Substitutions in a minibinder against ornithine aminotransferase

The target was ornithine aminotransferase from Betaproteobacteria.

Target sequence: MAGGRAAGLFGPGNHGSTFGGNPLACTAALTTLDCIEEEGLLANAERIGALIRQGFAEGLAGTSGVVDIRGHGLMIGVELDRPCGALVAQGLAAGLLINVTGDTVIRLLPPLNFSEADARELVARMLPLIKAFLAG

Starting binder sequence: DLYLIMPAMYIAAYYLAEDDDPDLKRVIEAFDEMERNGFSKDTLKKFLEASKKFLKKIEKKNDSRNVRIFRRLFRSLARKYGLEVGFDVSNV

Modelled complex:
Amino acid sequence: MAGGRAAGLFGPGNHGSTFGGNPLACTAALTTLDCIEEEGLLANAERIGALIRQGFAEGLAGTSGVVDIRGHGLMIGVELDRPCGALVAQGLAAGLLINVTGDTVIRLLPPLNFSEADARELVARMLPLIKAFLAG
Amino acid sequence: DLYLIMPAMYIAAYYLAEDDDPDLKRVIEAFDEMERNGFSKDTLKKFLEASKKFLKKIEKKNDSRNVRIFRRLFRSLARKYGLEVGFDVSNV
């Protein structure tokens, strides 16, 4: 998670396809590439977000103090039964950018190009942090 | 789908802005209001207006791939829902 927060997380785009110098053809090709990229990012958000929610559901099963696990794409919420603002500082110390909303909801905002490996790492790092918080 | 595009815009805005950016805060507040109170024409319009202002700001700073992707997500949402909610789409 720590490495994916920068403004340049997607890297430089490649819109350099040239179709014989025809400006209209070049414009159409660039628009098509942008549409495919947009659809890929949304599909990635849906798929990877589901993997993250499943990882939390499995890893927090039976853990007292977890009220709900929810989300829309890569916007993930984990609601606890108590105020959890302390997790912001604790997460930062562990290399994770965590938000807390409504006092009791952990909100995670992974970058749109988050990979399956990134998702597994996020869950692996978050589980002990959440469990330690709830135990102490 | 509204429940994929708006969270993706939120995430893109989150990673494109500096901490304490007031235009980012307005995008976040509009999204949070809609999540809390449910989708309505008023809440989607507020989100589109906040997103337009934020986009104008970040376009001045750079035209990176991330800015272009945020712009396309914004345009997709605005063109699909803007007229229905009374948002001016003439410059989208």

All structures and binding effects were computed rather than measured, and would need to be confirmed by experiment.

(1) It was through Phe31Ser and Leu73Val that the binder was modified, and its predicted affinity fell sharply. Phe31, in helix 2, had rested against target Met75, and Leu73, in helix 4, against target Glu38 and Leu42. The variant could not be placed reliably on the target. Both substitutions removed nonpolar surface, a plausible cause, but their effects could not be separated. The starting design remained the incumbent.

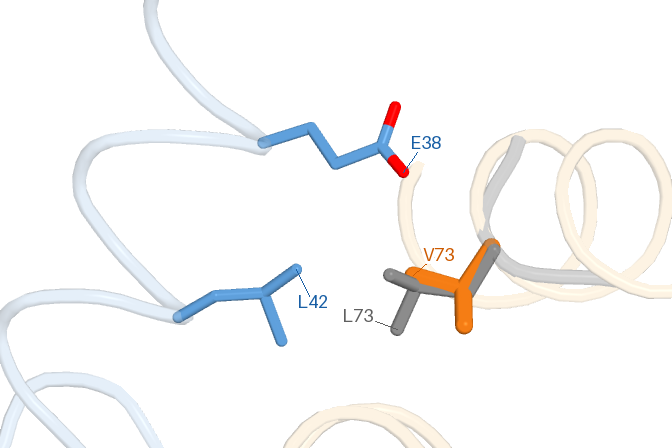
Leu73Val, overlaid on the earlier pose, with the old side chain in gray, the new one in orange and target Glu38 and Leu42 in blue. Each close-up shows one of several predicted models, with close polar atoms joined by dashes; only those that persist from model to model count as bonds in the text.

(2) In this step, Leu73Tyr rendered the modelled binder less sticky toward the target. The tyrosine kept the contacts with target Glu38 and Leu42 and added a hydrogen bond to the Glu38 backbone, while binder Arg72 gained packing against the same glutamate. These contacts did not explain the decline, although a rigid ring may have fitted less comfortably than leucine. Leu73 was retained.

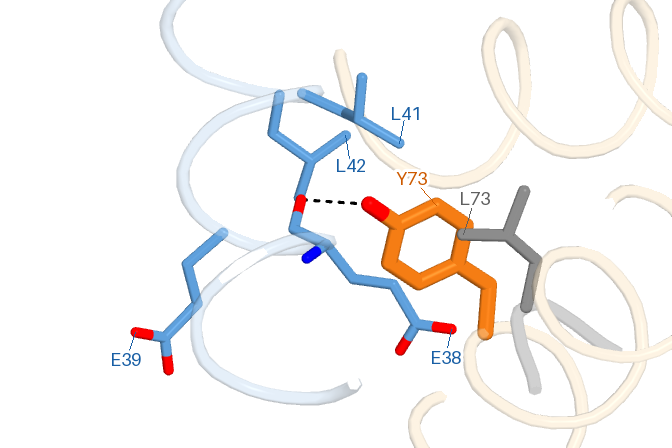
Leu73Tyr beside target Glu38, Glu39, Leu41 and Leu42.

(3) Ala12Glu with Arg72Ala versus the incumbent: predicted binding was stronger. In helix 1, Ala12 had only grazed target Leu112, whereas the longer glutamate lay against it. In helix 4, Ala72 gave up the arginine's salt bridge to target Glu38 but sat against both Asp34 and Glu38. The binder shifted, and its Arg68 formed a salt bridge with target Asp34. The new seating may have helped, though neither substitution could be credited alone. Both were carried forward.

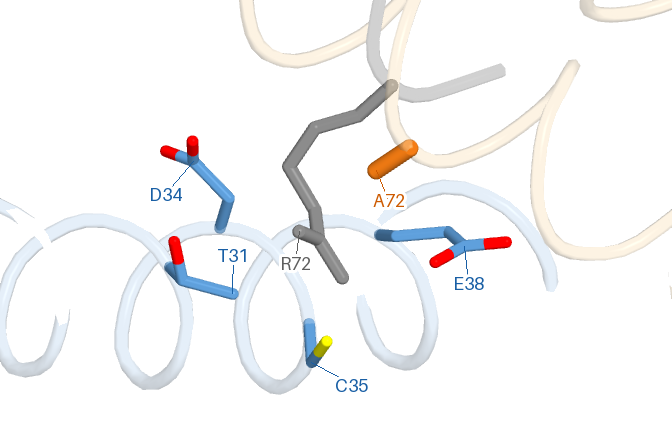
Arg72Ala beside target Thr31, Asp34, Cys35 and Glu38.

(4) The binder was modified through Ala8Ile, and its computed affinity dropped steeply. This helix 1 alanine had touched target Leu112, and isoleucine reached Leu42 as well. The pose moved, however: binder Arg68 lost its salt bridge to target Asp34, binder Leu73 left Glu38, and binder Arg65 traded target Glu37 for Glu39. The added bulk probably displaced helix 4 from its partners. Ala8 was kept.

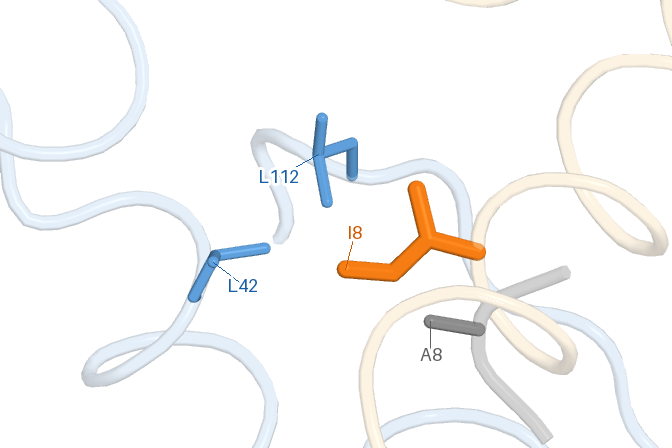
Ala8Ile with target Leu42 and Leu112.

(5) Here, Thr43Ile left the binder about as sticky as before in the prediction. Neither side chain at this helix 3 position made a lasting contact with the target, which probably explained the indifference to a change from polar to nonpolar. Binder Tyr10 gained packing against target Arg107 without evident benefit, and the incumbent stood.

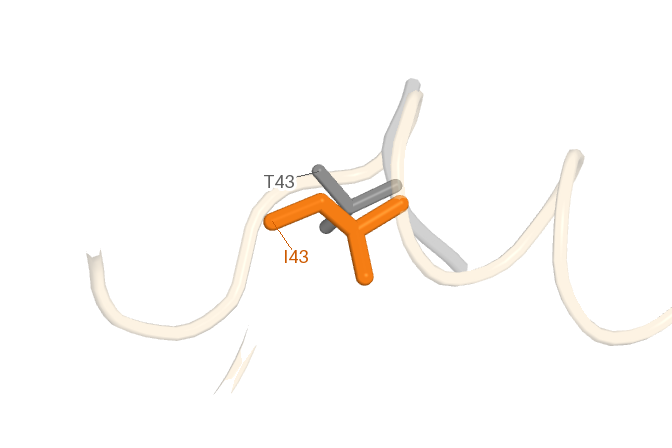
Thr43Ile, with the earlier binder overlaid on the new pose and no target residue near enough to be drawn.

(6) Ile28Glu versus the incumbent: modelled binding was stronger. The isoleucine in helix 2 had no consistent partner, whereas glutamate formed a salt bridge with target Arg107, which binder Asp32 and Glu35 had engaged in the starting design. Added negative charge beside this arginine was the likely benefit. Elsewhere, binder Tyr10 and Arg68 gained packing against target Arg107 and Leu30, respectively, and binder Pro7 lost touch with target Met75. Glu28 was carried forward.

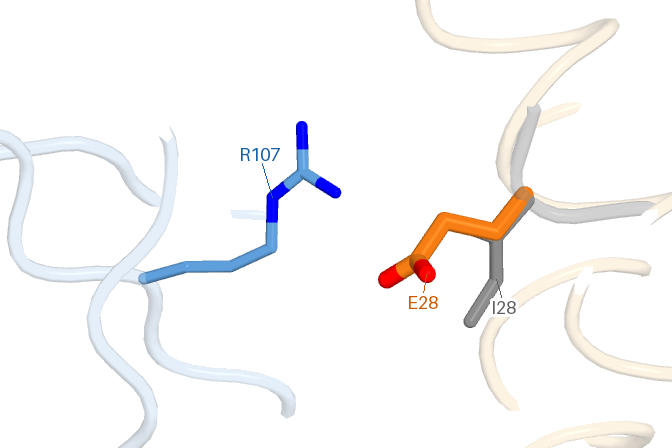
Ile28Glu with target Arg107, the earlier binder overlaid on the new pose.

(7) It was through Tyr15Arg that the binder was altered, and its expected affinity fell. Tyr15, in helix 1, had hydrogen-bonded to the backbone of target Leu109 and lain against target Ala7 and Pro111. Arginine preserved only the Pro111 contact. A flexible, charged chain seemed a poor substitute for a ring that both covered nonpolar surface and positioned a hydroxyl group. The substitution was discarded.

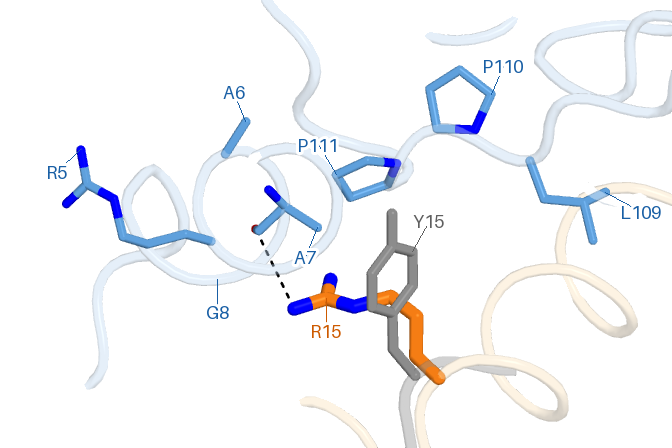
Tyr15Arg among target residues including Ala7, Leu109, Pro110 and Pro111.

(8) In this step, Tyr15Phe and Leu73Phe made the modelled binder far less sticky. Phe15, lacking the hydroxyl, lost the bond to target Leu109 and moved from target Ala7 and Pro111 to Leu97. Phe73 kept target Leu42 but lost Glu38. In the shifted pose, binder Tyr10 and Tyr14 lost their hydrogen bonds to target Arg107 and Asn99, although binder Glu35 gained a salt bridge to target Arg70. Either substitution could have driven the rearrangement, and neither was kept.

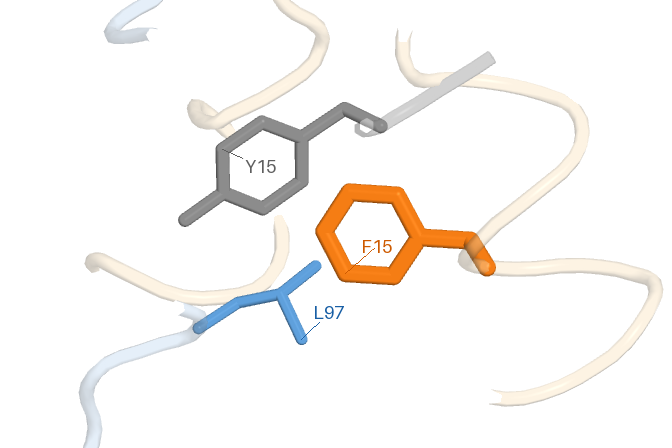
Tyr15Phe with target Leu97, the earlier binder overlaid on the new pose.

(9) Pro7Ala versus the incumbent: computed binding was stronger. Proline had touched only target His72, whereas alanine also reached Met75. Along the same helix, binder Leu4 gained contact with target Leu42 and binder Ile11 with Met75, although binder Tyr10 let go of target Arg107. Proline cannot donate a backbone hydrogen bond, so replacing it may have let helix 1 settle more evenly against the target. Ala7 became part of the incumbent.

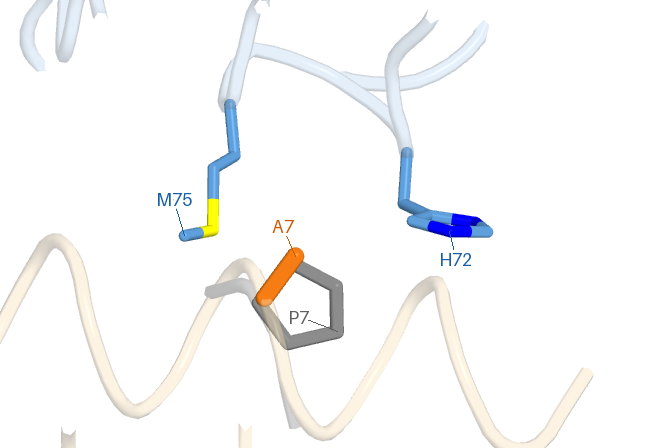
Pro7Ala beside target His72 and Met75.

(10) The binder was modified through Arg68Lys, and its predicted affinity held roughly steady. The arginine in helix 4 had lain against target Asp34 and formed a salt bridge with it, while lysine found no stable partner. That pairing apparently contributed little, or a positive charge near the acidic surface was sufficient. The incumbent kept Arg68.

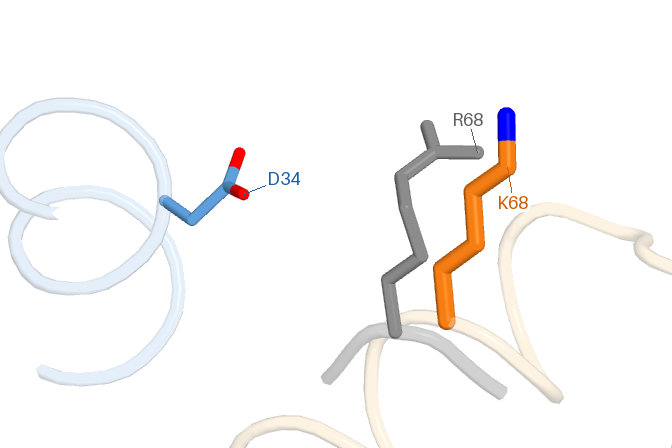
Arg68Lys with target Asp34.

(11) Here, Ile5Tyr rendered the binder much less sticky in the prediction. Both side chains at this helix 1 position touched target Leu42, but with tyrosine the binder sat differently. Its Ala7 left target His72, its Tyr14 lost the hydrogen bond to Asn99, and its Glu28 lost the salt bridge to Arg107. Accommodating the larger ring probably disturbed distant parts of the interface. Ile5 was retained.

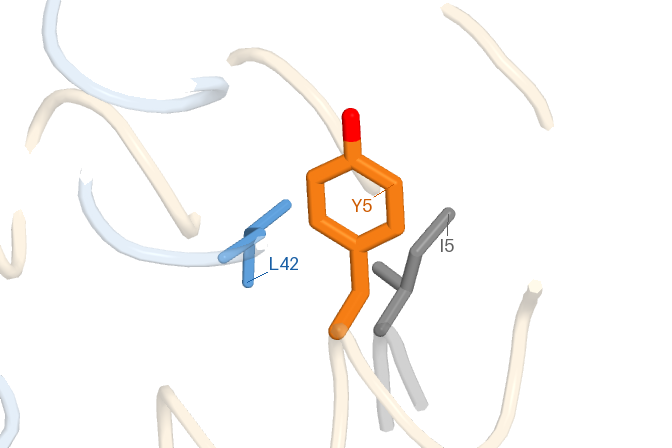
Ile5Tyr with target Leu42.

(12) Tyr14Gln with Arg68Tyr versus the incumbent: predicted binding was weaker. Gln14, in helix 1, still touched target Leu109 but lacked the tyrosine's hydrogen bond to Asn99. Tyr68 replaced the salt bridge to target Asp34 with a hydrogen bond and lay against both Asp34 and Leu30. The shorter reach at position 14 or the lost charge at position 68 could have been responsible. Neither substitution was adopted.

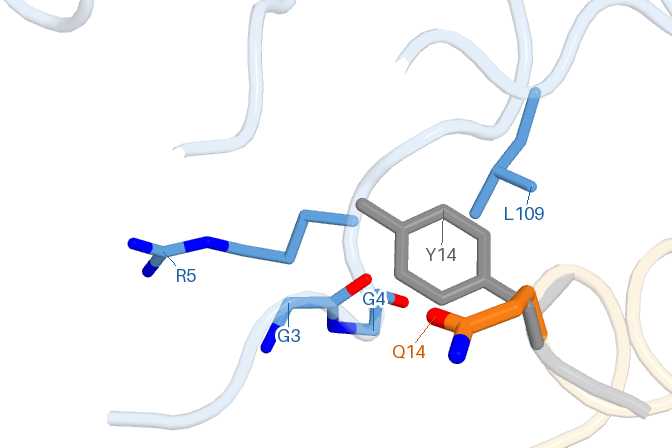
Tyr14Gln with target Gly3, Gly4, Arg5 and Leu109, the earlier binder overlaid on the new pose.

(13) It was through Arg65Lys that the binder was changed, and its computed affinity stayed about level. Lysine preserved the salt bridge from helix 4 to target Glu37, suggesting that either positively charged side chain could serve here. The incumbent was unchanged.

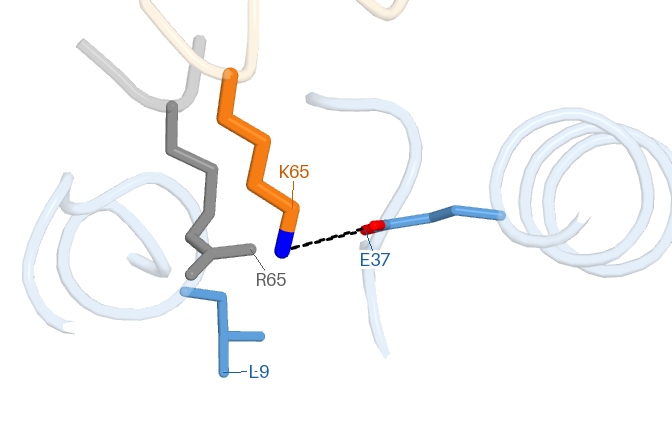
Arg65Lys with target Leu9 and Glu37.

(14) In this step, Glu12Asn and Tyr15Phe left the modelled binder less sticky. The shorter Asn12 scarcely reached target Leu112, on which glutamate had rested. Phe15 stayed against target Pro111 but could not hydrogen-bond to the Leu109 backbone. Every replacement of Tyr15 had lost this bond and fared worse, which suggested a role for the hydroxyl, although phenylalanine was not tested alone. Glu12 and Tyr15 were kept.

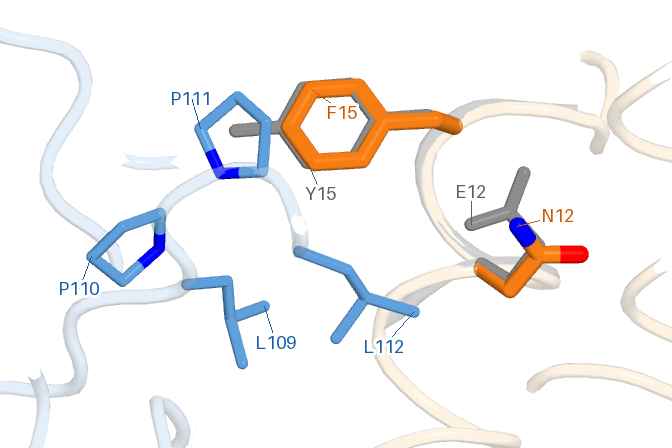
Tyr15Phe and Glu12Asn beside target Leu109, Pro110, Pro111 and Leu112.

(15) Ala72Leu versus the incumbent: expected binding was about equivalent. Leucine maintained the contacts with target Asp34 and Glu38 and extended to Glu37. There was evidently room for it, but extra hydrocarbon against these acidic residues probably offered little hydrophobic gain. Ala72 remained.

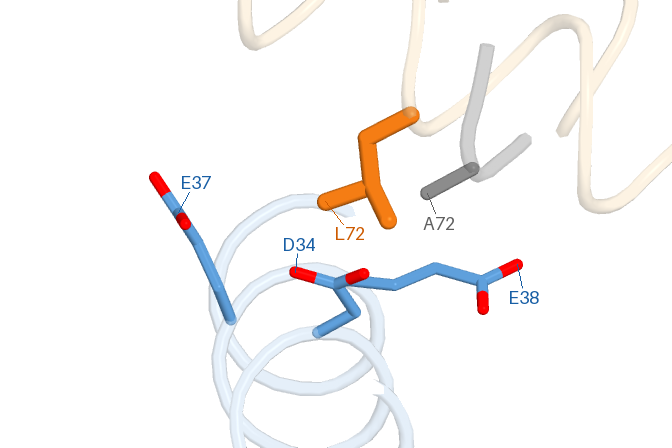
Ala72Leu beside target Asp34, Glu37 and Glu38.

(16) The binder was modified through Ile11Ala, and its predicted affinity fell greatly. Ile11, in the middle of helix 1, had nestled among target Leu74, Met75, Leu109 and Leu112, of which alanine reached only Leu109. The pose shifted, binder Ala7 left Met75, and binder Tyr14 and Tyr15 lost their hydrogen bonds to the target. Renewed contact between binder Tyr10 and target Arg107 did not compensate. Isoleucine appeared to anchor the helix in this hydrophobic patch, and it was retained.

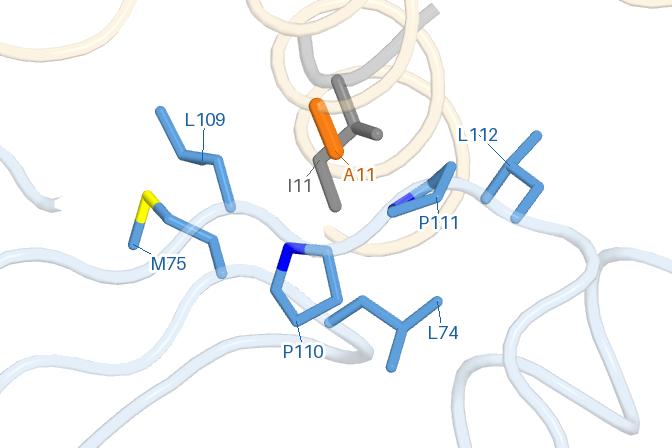
Ile11Ala among target residues including Leu74, Met75, Leu109 and Leu112.

(17) Here, Ala7Ser made the modelled binder neither appreciably more nor less sticky. Serine kept the contacts with target His72 and Met75 and added a hydrogen bond to the His72 backbone. The cost of stripping water from the hydroxyl may have offset that bond. The incumbent kept Ala7.

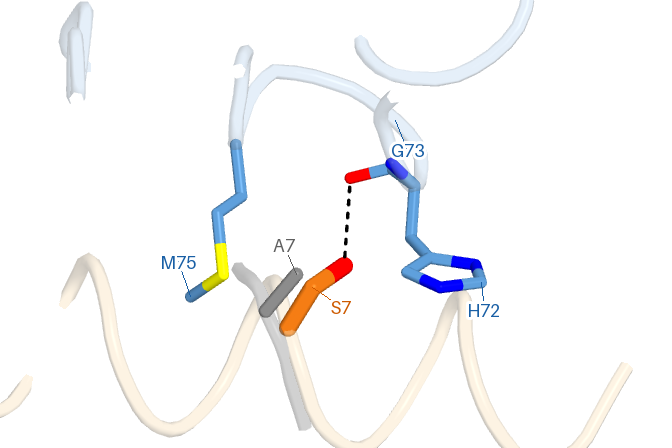
Ala7Ser beside target His72, Gly73 and Met75.

The best design overall was the one from step 9, which carried Pro7Ala, Ala12Glu, Ile28Glu and Arg72Ala. It was predicted to bind far better than the starting design, and its interface was modelled with confidence.

Final binder sequence: DLYLIMAAMYIEAYYLAEDDDPDLKRVEEAFDEMERNGFSKDTLKKFLEASKKFLKKIEKKNDSRNVRIFRALFRSLARKYGLEVGFDVSNV

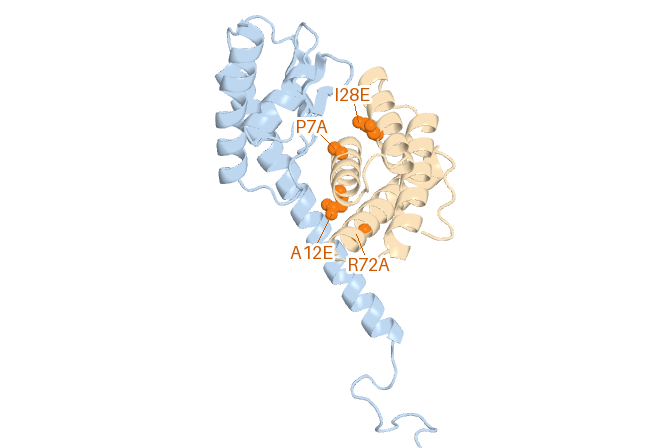
The whole final complex, with the target in pale blue, the binder in pale orange and the side chains that differ from the start as orange spheres.

The predictions favored a binder whose helix 1 lay closely against the hydrophobic patch of target Leu74, Met75, Leu109 and Leu112. On the binder, this called for a substantial aliphatic side chain at position 11, with small ones nearby: alanine or serine at 7 and alanine at 8. Tyrosine was favored at 15, where it bonded to the target's Leu109 backbone, and less certainly at 14, where it bonded to target Asn99.

Around this core, the predictions favored acidic residues in helix 2 facing target Arg107, with binder Glu28 joining Asp32 and Glu35, while binder Phe31, never varied alone, covered target His72 and Met75. In helix 4, leucine was the best residue tried at 73, arginine or lysine served at 65 and 68 opposite the target's acidic helix, and alanine or leucine served at 72. Binder Glu12 and Ala72 were shown to help only as a pair. The predictions disfavored proline at 7, a cavity at 11, the loss of tyrosine at 15 and added bulk at 5, 8 or 73, even where the larger side chain made new contacts.